# Recognition of a Mycena WD-like domain-containing protein by a helical minibinder

The target was a WD-like domain-containing protein from Mycena, or possibly one domain of it: MRVPATPPQIICQELVNNLAANPRNNVGDLPRAVCLGQSRNECCVSWSAGVGNIPQGDLSSAASQVLGGCTEGLVVSGLARNVQLGGKCVTECLSNRVDGCS

The starting binder had 91 residues: SEVQEIKAYVEQALDVAKILIAKLKKVPPTKMNQYLLREAKKHKKQAKALIKKAQANIDSKDPKIISALRKTAKRIEKKLVKVQNLLIANN

Here is the predicted structure of the unmutated complex.
Amino acid sequence: MRVPATPPQIICQELVNNLAANPRNNVGDLPRAVCLGQSRNECCVSWSAGVGNIPQGDLSSAASQVLGGCTEGLVVSGLARNVQLGGKCVTECLSNRVDGCS
Amino acid sequence: SEVQEIKAYVEQALDVAKILIAKLKKVPPTKMNQYLLREAKKHKKQAKALIKKAQANIDSKDPKIISALRKTAKRIEKKLVKVQNLLIANN
């Protein structure tokens, strides 16, 4: 049985859709995350190391993979390894925390 | 406690039900979407009732009580997953 510390799948789906719909918007490393939602129902895409400013669309493929592979019932939590962001190989995570890949 | 964990789980399901209701109020009122809204509201009510039942038994270690609470929680989750998936598929 899942504990409530994981984000709702429906919020994570909306976040991933937003990343893909606005792919040229830049995100940076302060923080190394993009989030949607509030409080315990917040979903964050985060990455394990600094990559500089990148287009947010670069996050969407791995985030979609985690969403499809790591959803259990109403919630999702997981990661994808070996994601190329800003010329670096990092881990990309879905969680309910800004520092979810730390 | 195991009952506290079940209660926390159902509280998350209640949060999801509220999110689904909010989204369903913003989509076109097709027959499918109206059905989904009614279902989401029904499962919200069921989640609230189960939270109260879990709280009333918060200190119980009776495996029959725990099993019944868990089975009802899983049923509510399954119904909400169906609403969620149909909302995504039709909107």

The site comprised a helical stretch of the target, bearing Gln9, Ile10, Ile11 and Glu14, and loops around Met1, Arg40 and Leu74. From binder helix 1, Val16, Ile19 and Leu20 packed against target Leu74, Ile11 and Ile10 respectively, while Asp15 and Lys23 formed salt bridges with target Arg40 and Glu14. Binder helix 3 met target Met1, Gly73, Leu74, Gln9 and Ile10.

All structures and binding outcomes described here came from computation, not from experiment. Each step made two changes to the incumbent, the best design up to that point, so its outcome belonged to the pair.

## Step 1. Ile6Trp and Gln84Glu

With Ile6Trp in helix 1 and Gln84Glu in helix 3, the binder scored below the starting design. Ile6 had only grazed target Met1, whereas Gln84 had packed against target Gln9 and hydrogen-bonded to it. The variant could not be placed reliably, leaving the effects of the bulky indole and the new negative charge unresolved.

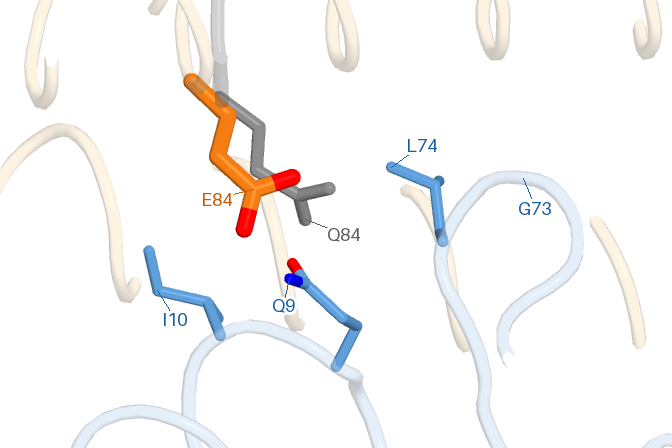
Gln84Glu is shown with the old side chain in gray, the new one in orange, and target Gln9, Ile10, Gly73 and Leu74 in blue. The close-ups each come from a single predicted structure, whose polar contacts are dashed; the description keeps to bonds found in a majority of the models.

## Step 2. Ala13Ile and Arg70Phe

Ala13Ile and Arg70Phe left computed binding about the same and were not kept. In helix 1, Ile13 brushed target Leu74 as lightly as alanine had, and in helix 3, Phe70 took over the packing against target Met1. Binder Glu5 and Val16 gained contacts with target Met1 and Pro8 respectively, to no evident benefit.

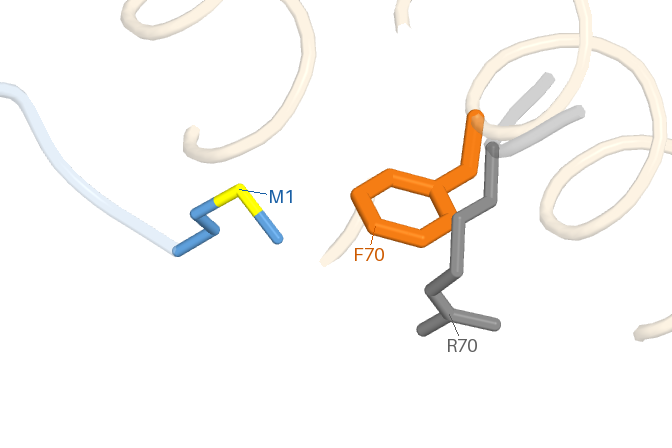
Arg70Phe is shown beside target Met1.

## Step 3. Asp15Arg and Val81Thr

The predicted effect of Asp15Arg with Val81Thr was negative. Asp15 had paired with target Arg40 and rested on Asn41, while Val81 had covered target Gly73 and Leu74. No dependable model emerged, but replacing a salt bridge with like charges was a plausible cost, as was bringing a hydroxyl to a nonpolar contact.

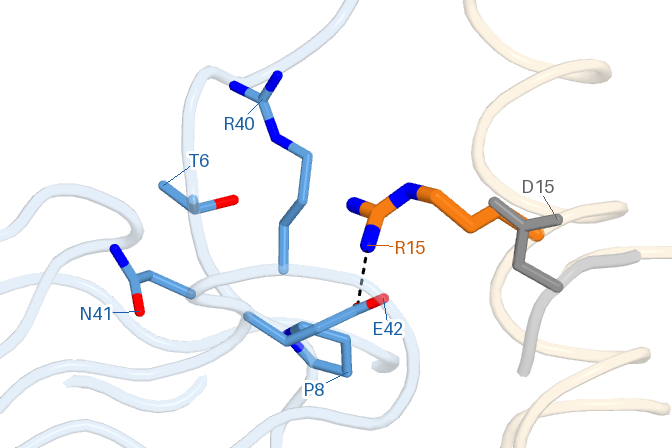
Asp15Arg is shown with target Thr6, Pro8, Arg40, Asn41 and Glu42.

## Step 4. Tyr9Phe and Gln84Val

Tyr9Phe with Gln84Val outperformed the starting design in silico, and both changes were carried forward. Tyr9, in helix 1, had lain against target Met1, whereas Phe9 only skimmed target Val3. Residue 84 exchanged its hydrogen bond and packing with target Gln9 for contact with Ile10, a nonpolar match that may have contributed.

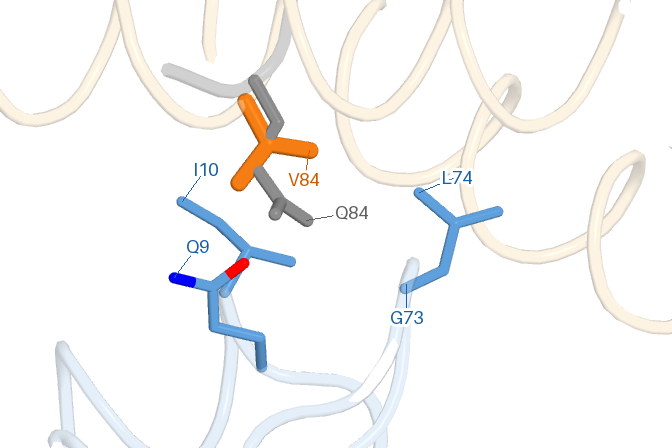
Gln84Val is shown with target Gln9, Ile10, Gly73 and Leu74.

## Step 5. Glu77Ser and Leu80Lys

Computed binding went down sharply with Glu77Ser and Leu80Lys. Both original helix 3 residues had leaned on target Leu74, and the variant had no trustworthy bound arrangement. A short serine and a charged lysine probably made poor cover for that hydrophobic side chain.

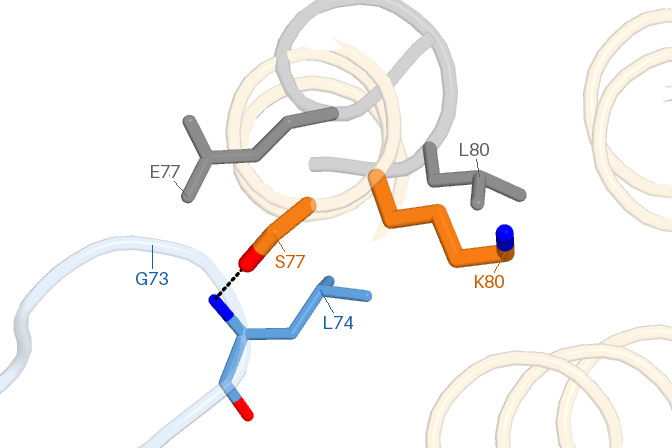
Glu77Ser and Leu80Lys are shown beside target Gly73 and Leu74.

## Step 6. Glu5Leu and Ile19Asp

A design carrying Glu5Leu and Ile19Asp was predicted to bind far worse than the incumbent. Glu5 had scarcely reached target Met1, but Ile19 had sat against target Ile11 and Asn41. The new contacts could not be established, though burying a carboxylate beside an isoleucine would be expected to carry a desolvation penalty.

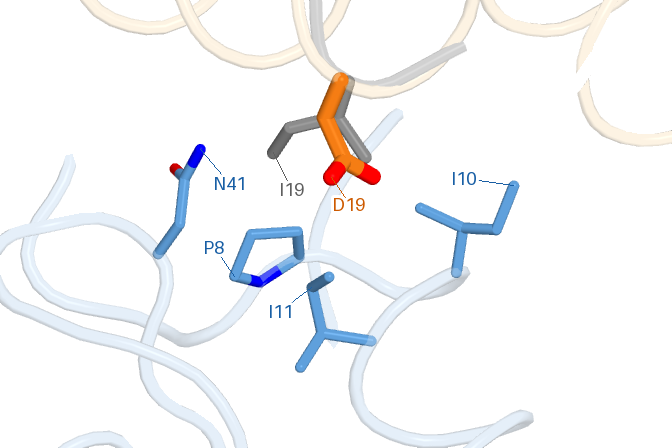
Ile19Asp is shown with target Pro8, Ile10, Ile11 and Asn41.

## Step 7. Ile19Tyr and Val84Ala

Ile19Tyr with Val84Ala scored far below the incumbent, and the geometry of the complex was uncertain. Tyrosine may have been too large for the space beside target Ile11 and Asn41, and alanine too short to preserve valine's contact with target Ile10.

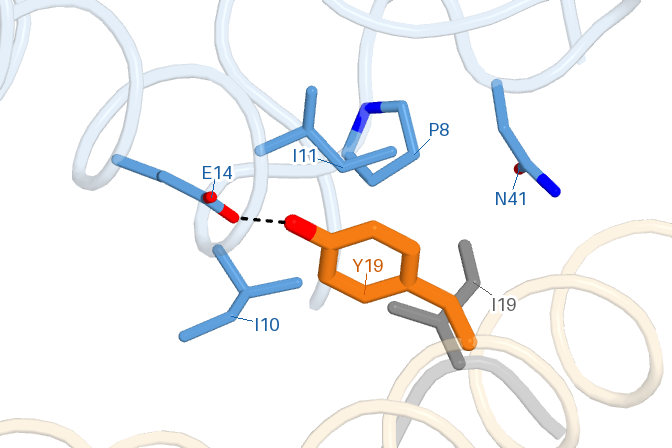
Ile19Tyr is shown with target Pro8, Ile10, Ile11, Glu14 and Asn41.

## Step 8. Val10Gly and Lys74Leu

After Val10Gly in helix 1 and Lys74Leu in helix 3, computed binding went up, and the variant became the incumbent. Neither position touched the target consistently, before or after. Binder Phe9 gained packing against target Leu74, Glu77 lost it, and Gln12 gave up a hydrogen bond to the backbone of target Thr6. The helices may have settled differently, but the contacts did not explain the gain.

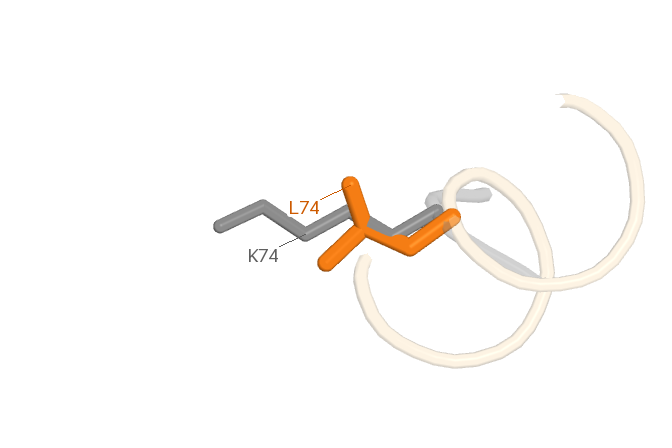
Binder Lys74Leu is shown with no target residue near enough to be drawn.

## Step 9. Lys82Val and Val84Arg

Lys82Val and Val84Arg, both in helix 3, had a positive predicted effect and were retained. Residue 82 made no lasting target contact in either form. Arg84 kept the packing against target Ile10, added packing and a hydrogen bond with Gln9, and hydrogen-bonded to the backbone of Gly73. Its long stem and polar tip thus bridged the target's helix and loop, a plausible source of the gain. Binder Leu20 also regained contact with target Ile10, while Val81 lost contact with target Leu74.

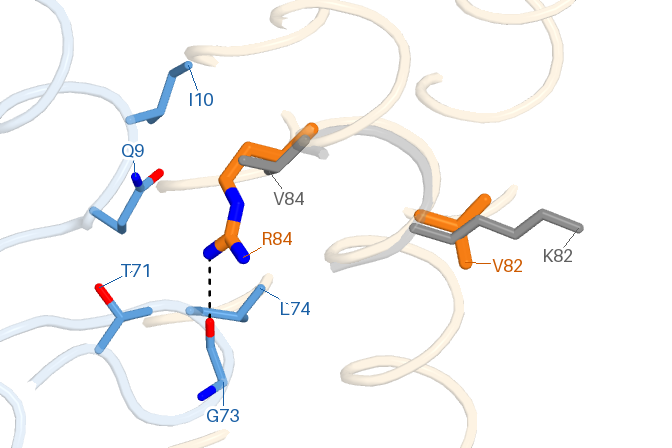
Val84Arg and Lys82Val are shown with target Gln9, Ile10, Thr71, Gly73 and Leu74.

## Step 10. Lys23Gly and Arg84Ala

Lys23Gly with Arg84Ala underperformed the new incumbent in silico by a wide margin. Gly23 lost both the salt bridge to target Glu14 and the packing against Ile10. Ala84 retained only a glancing contact with target Gln9. New contacts from binder Ile19, Val81 and Asn85 to target Ile10, Leu74 and Gln9, respectively, apparently could not replace the two long side chains.

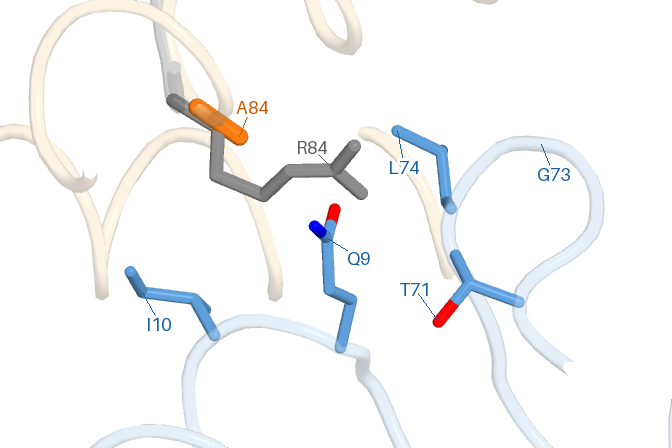
Arg84Ala is shown with target Gln9, Ile10, Thr71, Gly73 and Leu74.

## Step 11. Phe9Trp and Glu77Gln

With Phe9Trp and Glu77Gln, the design was predicted to bind worse. In the incumbent, Phe9 touched both target Met1 and Leu74, but Trp9 kept only Met1. Gln77 preserved glutamate's contact with target Gly73 and added Leu74. A poorer fit of the larger ring or the loss of negative charge could have been responsible.

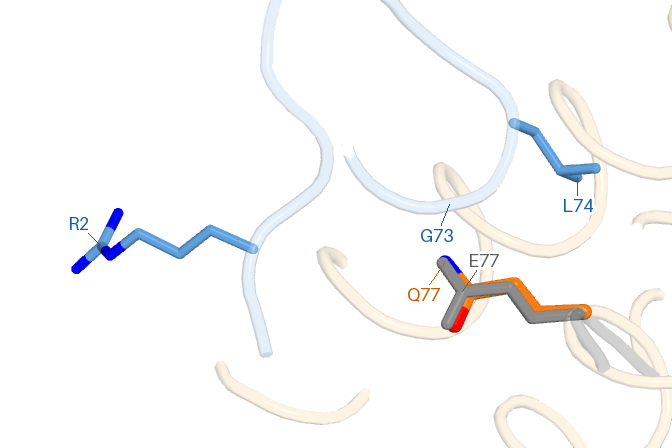
Glu77Gln is shown with target Arg2, Gly73 and Leu74.

## Step 12. Glu77Ile and Leu80Ile

Glu77Ile and Leu80Ile sent computed binding steeply down. Residue 77 shifted from target Gly73 to Leu74, which binder Ile80 and Val81 also touched, while Phe9 lost its contact there. Gathering β-branched side chains around this target leucine may have displaced the aromatic ring.

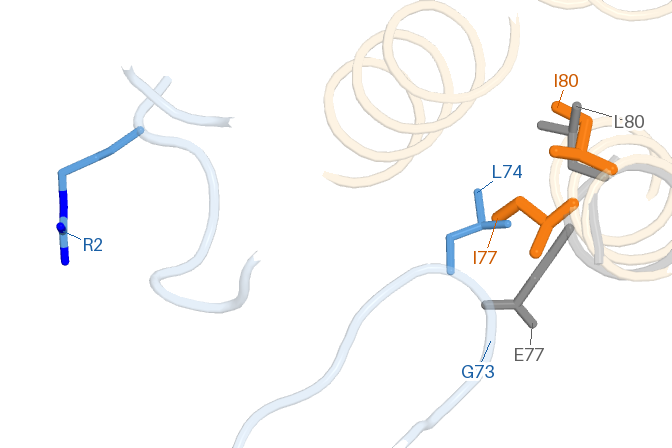
Glu77Ile and Leu80Ile are shown with target Arg2, Gly73 and Leu74.

## Step 13. Arg70Lys and Arg84Phe

The predicted effect of Arg70Lys with Arg84Phe was strongly negative, and no reliable complex was obtained. Arg70 had no persistent target contact in the incumbent. The likelier cause lay at position 84, where a phenyl ring could not reproduce arginine's hydrogen bonds to target Gln9 and Gly73.

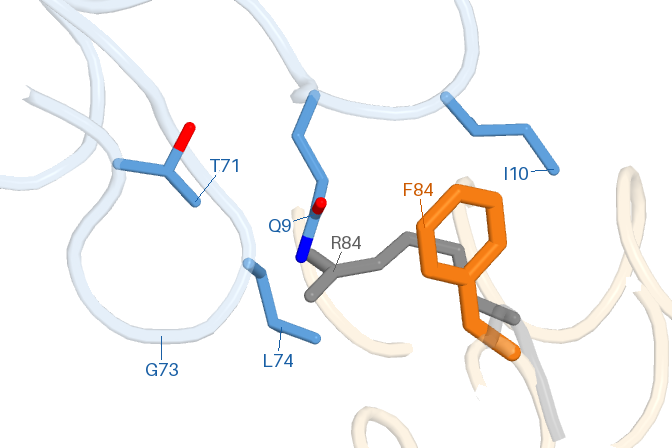
Arg84Phe is shown with target Gln9, Ile10, Thr71, Gly73 and Leu74.

## Step 14. Phe9Ile and Val16Trp

The Phe9Ile and Val16Trp variant scored far below the incumbent. Both original helix 1 residues had rested against target Leu74, and Phe9 against Met1 as well. The binder's placement became uncertain, so crowding by tryptophan in a space that had held valine remained only an inference.

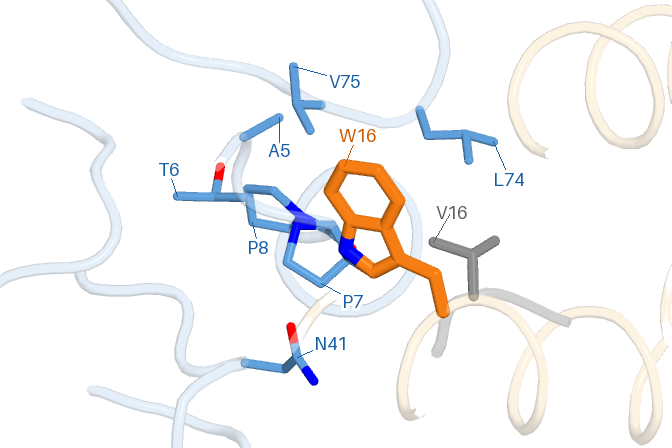
Val16Trp is shown with target residues including Thr6, Pro8, Asn41, Leu74 and Val75.

## Step 15. Arg70Glu and Arg84Lys

Arg70Glu with Arg84Lys was predicted to bind much worse. Lys84 nevertheless made the same kinds of contact as arginine with target Gln9, Ile10 and Gly73, and Glu70 merely brushed target Met1. Binder Phe9 lost target Leu74, Val81 gained it, and Glu77 moved to it from Gly73. This rearrangement or the charge reversal at position 70 may have mattered, but the contacts gave no clear cause.

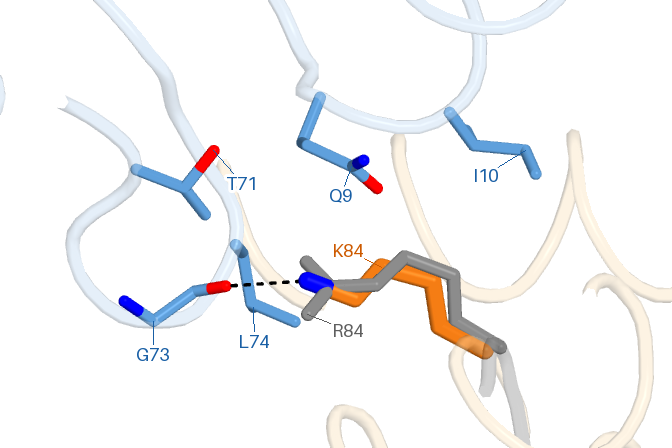
Arg84Lys is shown with target Gln9, Ile10, Thr71, Gly73 and Leu74.

## Step 16. Phe9Tyr and Ile19Met

Phe9Tyr and Ile19Met together underperformed heavily in silico. Met19 kept isoleucine's contacts with target Ile11 and Asn41 and extended to Pro8 and Ile10. However, Tyr9 no longer held target Met1 or Leu74, and binder Ile88 lost its contact with target Gln13. Broader packing in the middle of the interface may have come at the expense of its ends.

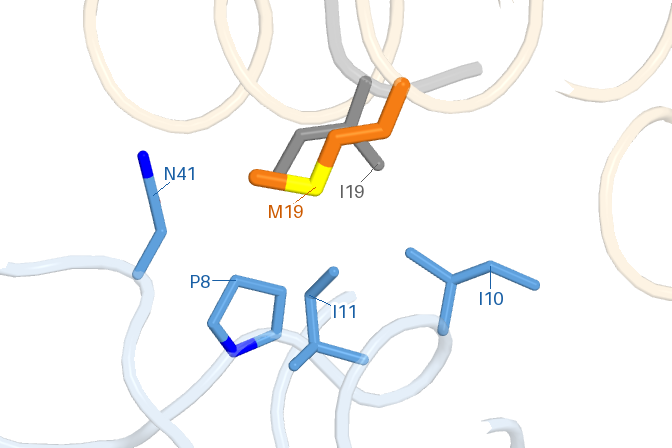
Ile19Met is shown with target Pro8, Ile10, Ile11 and Asn41.

## Step 17. Ile19Thr and Ile88Val

Computed binding fell a long way with Ile19Thr and Ile88Val. Thr19 left target Ile11 and Asn41 for Ile10, and Val88 in helix 3 hardly reached Ile10, where isoleucine had engaged both it and Gln13. Binder Asp15 lost a hydrogen bond to target Asn41, although Gln12 recovered its bond to the target Thr6 backbone. The smaller side chains probably filled the site less well.

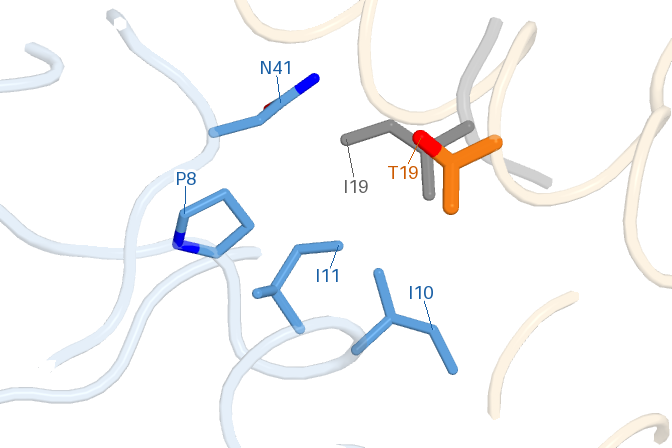
Ile19Thr is shown with target Pro8, Ile10, Ile11 and Asn41.

## Step 18. Gln12Ser and Ile88Gly

Gln12Ser with Ile88Gly scored below the incumbent. Gln12 had packed against target Val75, which serine only grazed, and Gly88 lost the contacts with target Ile10 and Gln13. Reduced packing was a likely explanation.

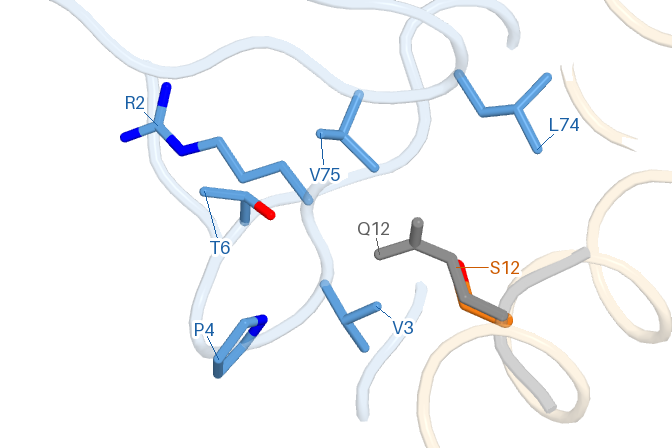
Gln12Ser is shown with target Arg2, Val3, Pro4, Thr6, Leu74 and Val75.

## The resulting design

The best design was the incumbent from step 9, which was predicted to bind far better than the start. It carried Tyr9Phe, Val10Gly, Lys74Leu, Lys82Val and Gln84Arg, the last by way of valine.

Its sequence was: SEVQEIKAFGEQALDVAKILIAKLKKVPPTKMNQYLLREAKKHKKQAKALIKKAQANIDSKDPKIISALRKTALRIEKKLVVVRNLLIANN

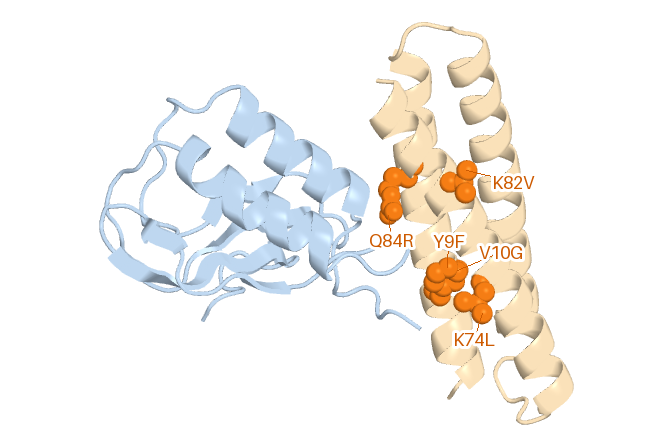
The whole final complex is shown with the target in pale blue, the binder in pale orange, and side chains that differ from the start as orange spheres.

## What the target asked of a binder

The predictions favored closely fitted nonpolar side chains over two patches. Binder Phe9, Val16 and Leu80 surrounded target Leu74, with Phe9 also reaching Met1. Along the target helix, binder Ile19 met Ile11, while Leu20 and Ile88 covered Ile10. Every pair that replaced Ile19, whether with aspartate, tyrosine, methionine or threonine, scored far lower.

Around these patches, the predictions favored complementary polar groups: an acid at binder position 15 for target Arg40 and Asn41, and a long basic residue at 23 for target Glu14. At 84 they favored arginine, which linked target Gln9 and Ile10 to the Gly73 backbone. Valine there had also featured in a gain, whereas pairs containing glutamate, alanine, phenylalanine or lysine lost ground. Binder Gln12 against target Val75, and Glu77 and Val81 against target Gly73, completed the interface.

Since all changes came in pairs, these preferences remained inferences. Within that limit, the predictions argued against charges at binder positions 19 and 80, a positive residue at 15, tryptophan at 9 or 16, and shortening the side chains at 23, 84 and 88. They also gave no support to adding packing around target Leu74 when binder Phe9 lost its place there.